# Minibinder edits against a type II toxin-antitoxin system RelE/ParE family toxin from unclassified Adlercreutzia

Target sequence: MRPREVLLLDDAIADLRDIRQHIYEVSRSRTVADKYLKRLRYGLRHLDYTAEACPRYRREDGGETPYRFTPLGHYIAFFIVEDDVVKVDRILHSRRDFGRALGGSGLGYN

Starting binder: GPVEIVDLLEALRRLEKAETPAEAAEILRRMADAAEAGKLITGGLTPDEQVELVDRVFMRRAAEGYGTPSAVPAYGRLRSAILDQ

Predicted complex (target, then binder):
């Protein structure tokens, strides 16, 4: 049995860049911001084996989505599991309105 | 009415036993309200330790299919309230 490859999609990459910028602005340190980003990316590595064990995200009306989720520092990562890959679509602050953030284009990767 | 004082560990025990999404969401909302009001009793745990416990209980219950997937907004709010202390 092989682990799945964990891939960051474009929107997740953009989310990480926004997070890095925010940490840089608060800390005034490129080193602190870069280390924080590395920790977040490292925190996703467990999805190679564990993604199917993570809970599914359902809309509040009970409607299904393709997303599962896992906590990641101050954020929650939302991802889709496929045969050989885990596609991380968004990395959203825990206080965000997830329904709005994930529902804007349905299964949109941007 | 005034925000109730909530003990973190006791609330998590109730979350562990929640049988419906609505029950889980209510427990999480009460914890989040208390945390935001400075009324969450944490027993000296750091914010990181508090979130680790919340994550462990919620993620296990959600993965078991017992009543928590629709509670994700309340869970996220609670996490934010704890971590932003």
């Amino acid at each position: 049995m092989r682990p799945r490859e964990v891939l960051l999609l474009d929107d997740a990459i953009a989310d990480l860049r926004d997070i890095r910028q925010h940490i840089y602005e608060v800390s005034r340190s490129r080193t602190v911001a870069d280390k924080y980003l590395k920790r977040l990316r490292y925190g996703l590595r467990h999805l190679d084996y564990t993604a199917e064990a993570c809970p599914r995200y359902r809309r509040e009306d009970g409607g299904e989505t393709p997303y599962r989720f896992t906590p990641l520092g101050h954020y929650i990562a939302f991802f889709i599991v496929e045969d050989d890959v885990v596609k991380v679509d968004r990395i959203l602050h825990s206080r965000r309105d997830f329904g709005r953030a994930l529902g804007g284009s349905g299964l949109g990767y941007n | 009415g005034p925000v109730e004082i909530v003990d973190l560990l006791e609330a998590l025990r109730r979350l562990e036993k929640a049988e419906t999404p609505a029950e889980a969401a209510e427990i999480l909302r009460r914890m989040a309200d208390a945390a935001e009001a400075g009324k969450l009793i944490t027993g000296g745990l750091t914010p990181d330790e508090q979130v680790e416990l919340v994550d462990r209980v919620f993620m296990r219950r959600a993965a078991e299919g017992y009543g928590t997937p629709s509670a994700v907004p309340a869970y996220g709010r609670l996490r934010s309230a704890i971590l932003d202390q």

All structures and effects here are computed, not measured.

## Phe58His + Arg79Lys

Binder Phe58 packs on target Phe69, while binder Arg79 hydrogen-bonds to target Ser94 and the Gly73 backbone. Against the starting design, this candidate is a far weaker predicted binder. It has no reliable pose, perhaps because histidine is too polar or lysine lacks arginine's reach.

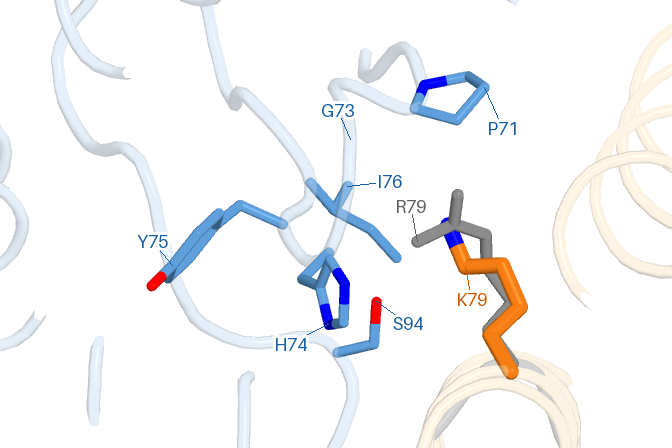
Arg79Lys near target Gly73 and Ser94, with the old side chain gray, the new orange and target residues blue. Throughout, dashed lines are the polar contacts of just the one model drawn; the text goes by what most predictions agree on, which may be fewer bonds.

## Asp55Arg + Arg77Tyr

Binder Asp55 rests on target Pro71, and binder Arg77 grazes target Ser94. Predicted binding worsens sharply. No dependable pose emerges, and the modest original contacts do not explain why.

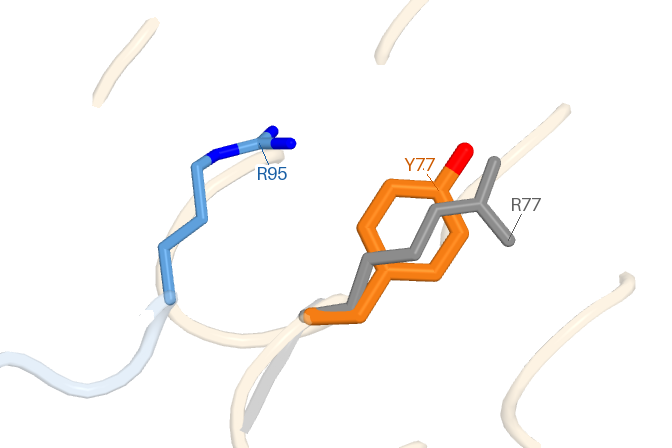
Arg77Tyr near target Arg95.

## Ala63Lys + Val72Leu

Binder Ala63 brushes target Ala53 and Pro55, while binder Val72 sits against target Tyr57, Phe69 and Phe98. The modelled verdict is a greatly improved binder, which becomes the current lead. Lys63 packs on target Ala53, and Leu72 additionally reaches target Phe78. Leucine probably fills this aromatic pocket better, though either edit may contribute.

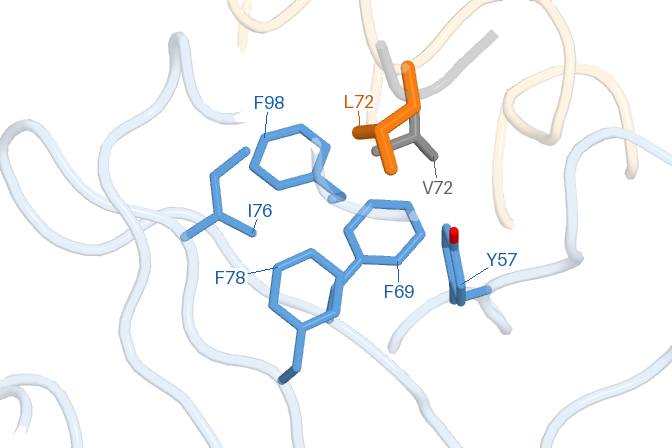
Val72Leu among target Tyr57, Phe69, Phe78 and Phe98.

## Leu72Gln + Leu83Ala

Binder Leu72 occupies the aromatic pocket, and binder Leu83, later in helix 4, packs on target His74. In predicted binding, the pair is a large step backward. The pose becomes uncertain, plausibly because an amide is costly to bury among rings and alanine offers less surface.

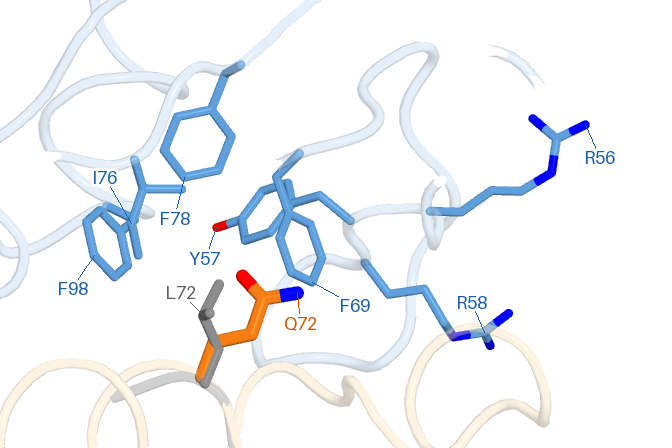
Leu72Gln by target Tyr57, Phe69, Phe78 and Phe98.

## Asp55Asn + Met59Leu

In binder helix 3, Asp55 touches target Pro71, and Met59 spans target Pro55, Phe69, Thr70 and Pro71. Modelling suggests a large loss of affinity. Without a trustworthy pose, the lost charge and the altered shape cannot be told apart as causes.

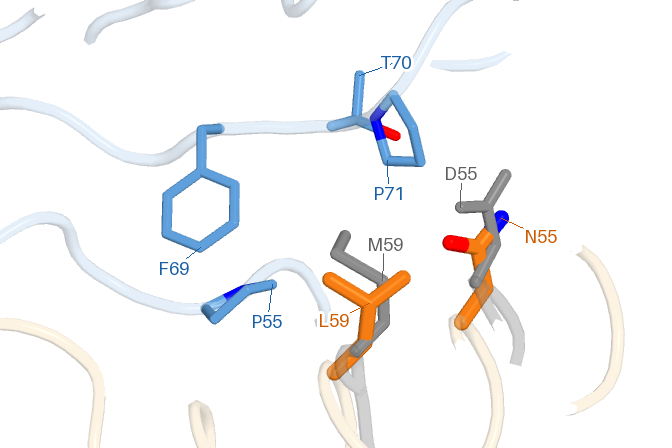
Met59Leu and Asp55Asn near target Pro55, Phe69 and Pro71.

## Thr68Ser + Leu72His

Binder loop residue Thr68 hydrogen-bonds to the target backbone at Arg56 and Arg58 and packs on target Tyr57 and Phe69, which binder Leu72 also touches. The interface is predicted to bind much worse. No convincing pose is found; dropping a methyl and adding a polar ring may both weaken hydrophobic packing.

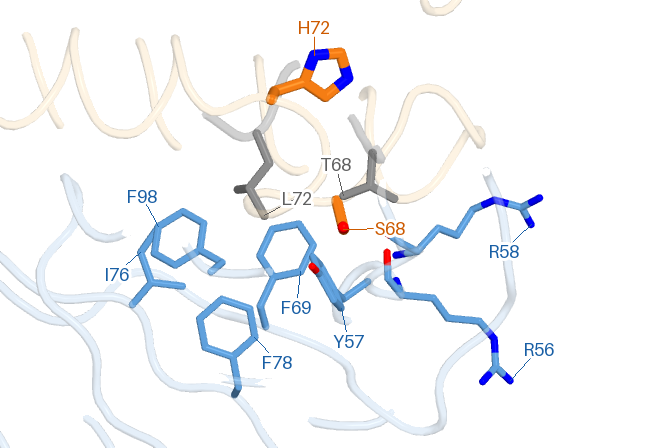
Leu72His and Thr68Ser near target Tyr57, Arg58 and Phe69.

## Gly43Asp + Pro69Glu

Binder Gly43 has no lasting target contact, while binder Pro69 lies against target Arg59 and Glu60. This candidate is a stronger predicted binder and becomes the current lead.

Asp43 remains out of contact. Glu69 packs on target Tyr57 and Arg59, pairs backbones with Arg58 and hydrogen-bonds with Glu60. Binder Gly67 also bonds to target Arg58, and binder Thr68 and Ser70 to Glu60, although binder Arg79 loses its bond to target Ser94. Replacing proline frees a backbone NH, which probably helps the two loops pair.

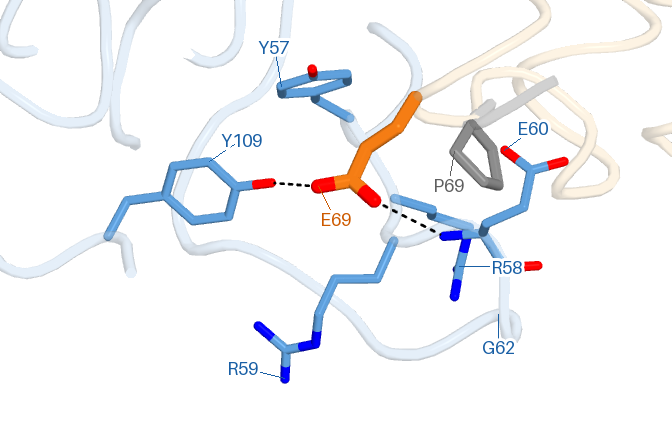
Pro69Glu beside target Tyr57, Arg58, Arg59 and Glu60.

## Gly67Met + Glu69Tyr

Binder Gly67 and Glu69 both form backbone hydrogen bonds with target Arg58. Computed binding deteriorates badly. Met67 makes no stable contact, and Tyr69 merely packs on target Arg58, Arg59, Glu60 and Gly62. Binder Thr68 and Ser70 lose their bonds to target Glu60, suggesting that added bulk disrupts the loop pairing.

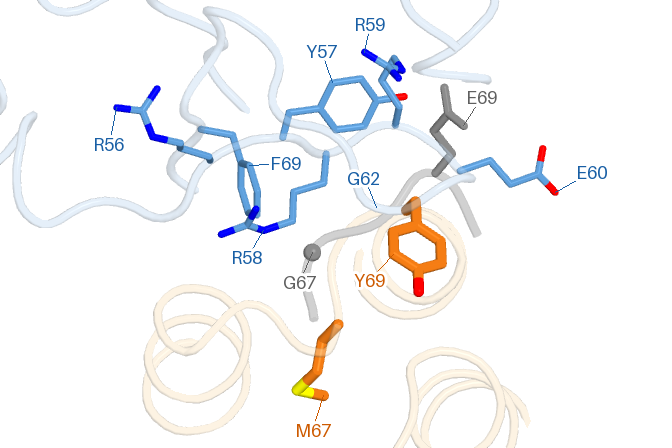
Glu69Tyr and Gly67Met along target Arg58, Arg59 and Glu60.

## Thr68Val + Ala81Lys

Binder Thr68 now packs on and hydrogen-bonds to target Glu60, while binder Ala81 skims target Arg95. The prediction is a severely impaired binder. Val68 shifts to target Tyr57 and Phe69 and bonds to the Arg58 backbone, which binder Gly67 releases. Losing the hydroxyl may rearrange the loop, though Lys81, still marginal, also brings positive charge toward target Arg95.

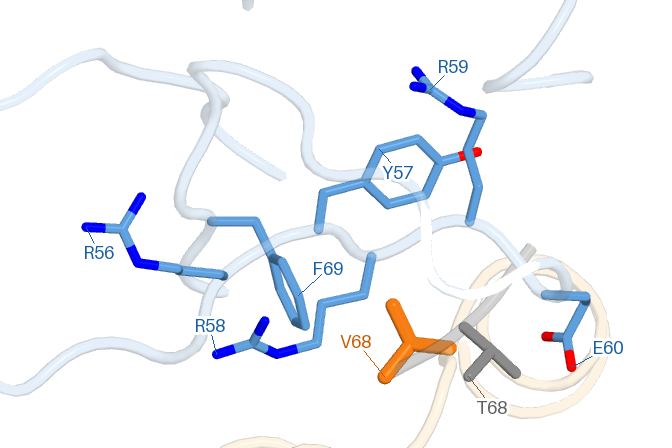
Thr68Val near target Tyr57, Arg58, Glu60 and Phe69.

## Met59Leu + Ser80Tyr

Binder Met59 covers target Pro55, Phe69 and Pro71, and binder Ser80 touches and hydrogen-bonds to target Arg95. For predicted binding this is neither gain nor loss, so the current lead stays. Leu59 keeps only target Pro71, while Tyr80 packs on target His74, His93 and Arg95. The effects may cancel. Leu59 is tolerable here, which casts suspicion on Asp55Asn in the earlier pairing.

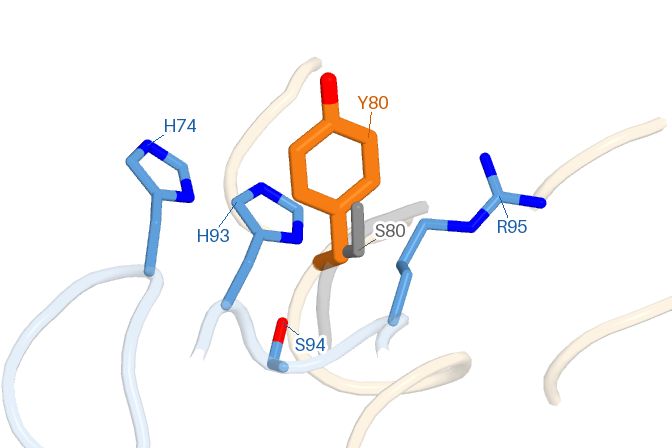
Ser80Tyr near target His74, His93 and Arg95.

## Ala62Ile + Thr68Ser

Binder Ala62 fits against target Pro55 and Phe69, and binder Thr68 engages target Glu60. The modelled binder loses much of its affinity. Ile62 retains only target Pro55, while Ser68 leaves Glu60 for target Phe69 and the Arg58 backbone. Binder Gly67 again loses its backbone bond. A hydroxyl alone may not hold the loop, or isoleucine may crowd helix 3.

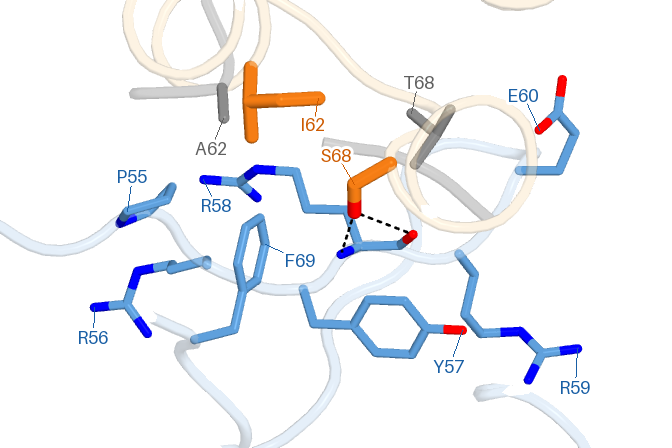
Thr68Ser and Ala62Ile near target Pro55, Arg58, Glu60 and Phe69.

## Leu72Phe + Tyr75Phe

Binder Leu72 fills the aromatic pocket, and binder Tyr75 leans on target Ile76. The computed interface binds far worse. Phe75 keeps that contact and Phe72 adds target Ile76, but binder Thr68, Pro73 and Arg79 lose interactions with target Glu60, Phe98 and Pro71, respectively. The larger ring may displace its neighbors, although the missing tyrosine hydroxyl could also matter.

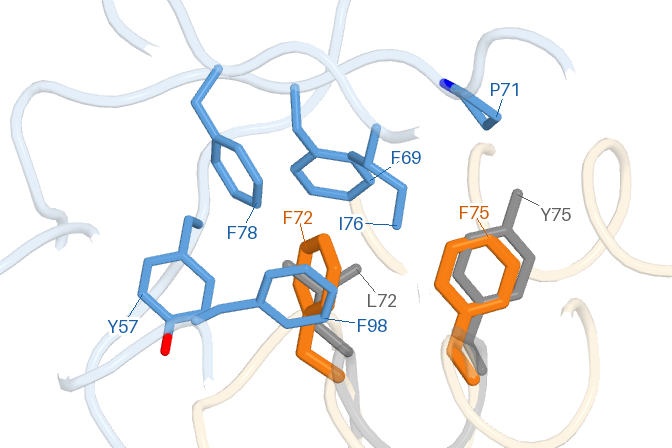
Leu72Phe and Tyr75Phe near target Phe69, Ile76, Phe78 and Phe98.

## Lys63Leu + Glu69Gln

Binder Lys63 now packs on target Pro55, and binder Glu69 runs along target Tyr57 through Glu60. This candidate is predicted to match the current lead and is not carried forward. Both replacements preserve the contacts, suggesting that shape and hydrogen bonding matter more here than charge.

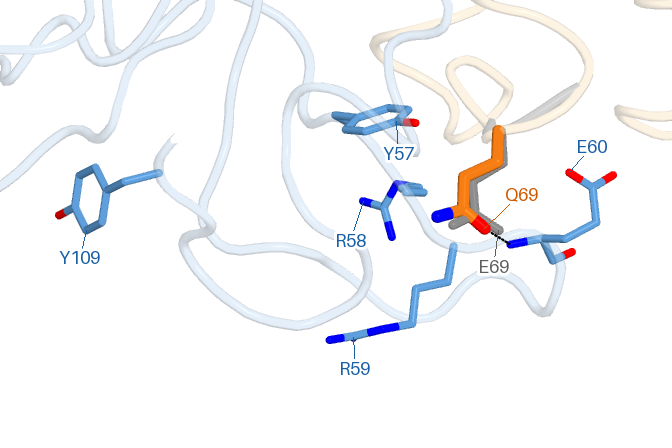
Glu69Gln beside target Tyr57, Arg58, Arg59 and Glu60.

## Asp7Asn + Gly76Ala

Binder Asp7 has no persistent target contact, and binder Gly76 only grazes target Ile76 and Ser94. Predicted binding improves, making this the current lead.

Asn7 stays out of contact. Ala76 packs on target Ile76, Ser94 and Phe98, and its backbone hydrogen-bonds to Ser94. Binder Ser80 moves from target Arg95 to His74, and binder Tyr75 leaves target Ile76. The new methyl probably fills a small gap and steadies helix 4.

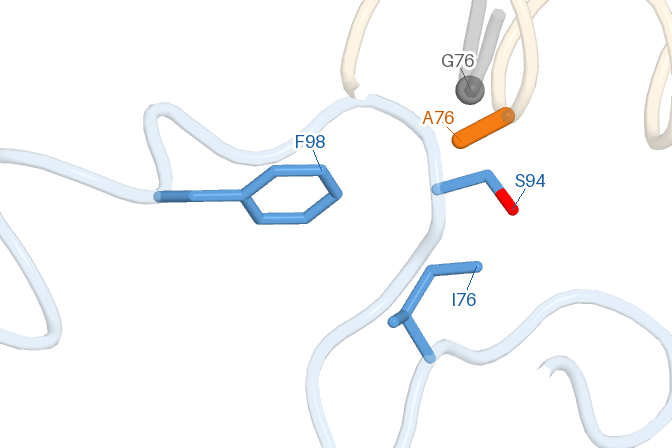
Gly76Ala against target Ile76, Ser94 and Phe98.

## Phe58Lys + Arg77Asn

Binder Phe58 contacts target Phe69, while binder Arg77 sits near the like-charged target Arg95. The computed verdict is a heavily impaired binder. No credible pose remains. Asparagine should ease repulsion, so the lost aromatic packing is the likelier cause.

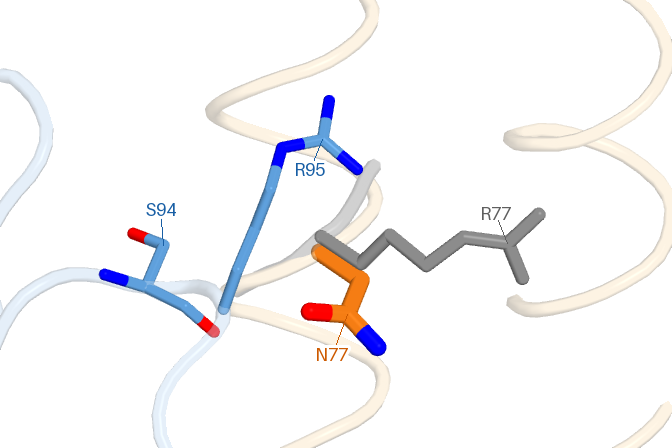
Arg77Asn near target Ser94 and Arg95.

## Glu36Tyr + Glu69Ser

Binder Glu36, in helix 2, forms a salt bridge with target Arg95, and binder Glu69 packs on target Tyr57 and Arg59 while bonding to that loop. This is a step backward in predicted binding. Tyr36 offers target Arg95 only a hydrogen bond. Ser69 still bonds to target Arg58 and Glu60 but gives up the packing. Either loss could be responsible.

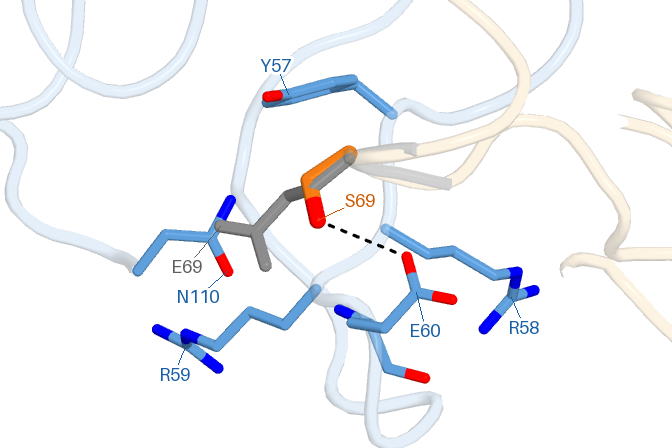
Glu69Ser beside target Tyr57, Arg58, Arg59 and Glu60.

## Met59Val + Thr68Trp

Binder Met59 lies over target Pro55, Phe69 and Pro71, and binder Thr68 bonds to target Glu60. Modelling indicates a steep drop in affinity. The pose is unresolved; tryptophan may be too bulky for the loop, or valine too short.

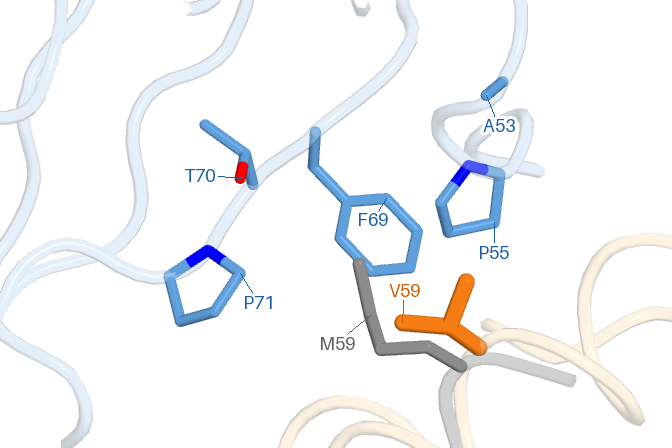
Met59Val near target Pro55, Phe69 and Pro71.

## Gly67Leu + Leu72Ile

Binder Gly67 pairs with the backbone of target Arg58, and binder Leu72 reaches target Phe78 in the pocket. The interface is expected to bind much worse. Leu67 loses the bond and hardly meets Arg58, while Ile72, like the original valine, misses Phe78. Glycine's flexibility and leucine's branching farther from the backbone may both matter.

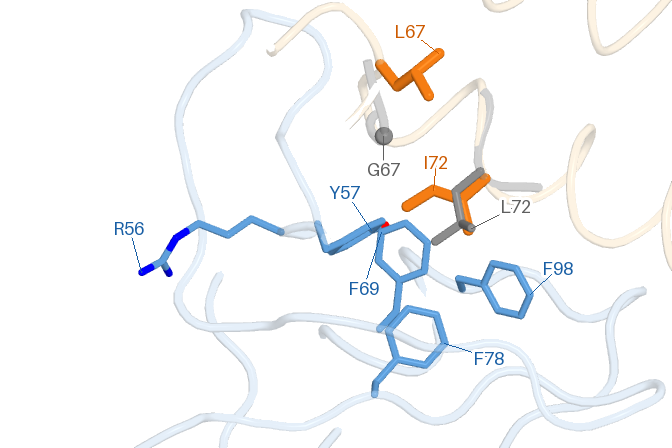
Leu72Ile and Gly67Leu near target Tyr57, Phe69, Phe78 and Phe98.

## Met59Ile + Asp84Ser

Binder Met59 packs on target Pro55, Phe69 and Pro71, while binder Asp84 brushes target His74 and Arg95. The candidate is about equal in predicted binding, and the current lead stays. Ile59 keeps only target Pro55, Ser84 remains peripheral, and binder Leu83 leaves target His74. Methionine's broader coverage appears dispensable.

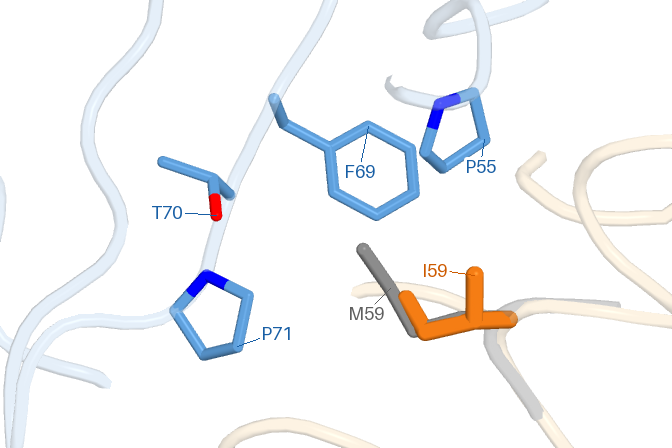
Met59Ile near target Pro55, Phe69 and Pro71.

## The resulting design and what the target wants

The best design carries Asp7Asn + Gly43Asp + Ala63Lys + Pro69Glu + Val72Leu + Gly76Ala. It is predicted to bind far better than the start, with a confidently modelled interface.

Final binder: GPVEIVNLLEALRRLEKAETPAEAAEILRRMADAAEAGKLITDGLTPDEQVELVDRVFMRRAKEGYGTESALPAYARLRSAILDQ

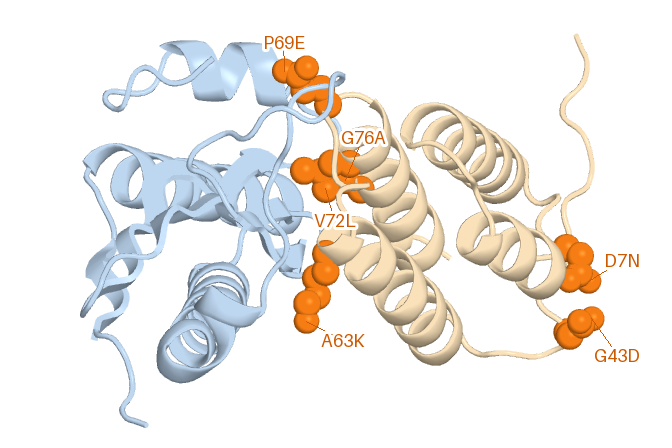
The whole final complex, with the target pale blue, the binder pale orange and side chains that differ from the start as orange spheres.

Because edits come in pairs, preferences at single positions are inferences. The predictions favor leucine at binder position 72, in the pocket of target Tyr57, Phe69, Phe78 and Phe98, and alanine at binder 76 against target Ile76, Ser94 and Phe98. Candidates with polar, aromatic or beta-branched residues at 72 fare poorly.

Along target Tyr57 through Glu60, they favor a hydrogen-bonded binder loop with flexible Gly67, small polar Thr68 and a long polar glutamate or glutamine at 69. Bulky replacements in this loop are best avoided.

Over target Pro55, Phe69 and Pro71, they favor aromatic binder Phe58 and small Ala62, while accepting methionine, leucine or isoleucine at 59 and lysine or leucine at 63. More tentatively, they favor keeping binder Asp55, Arg79 against target Gly73, Leu83 against target His74, and acidic Glu36 opposite target Arg95.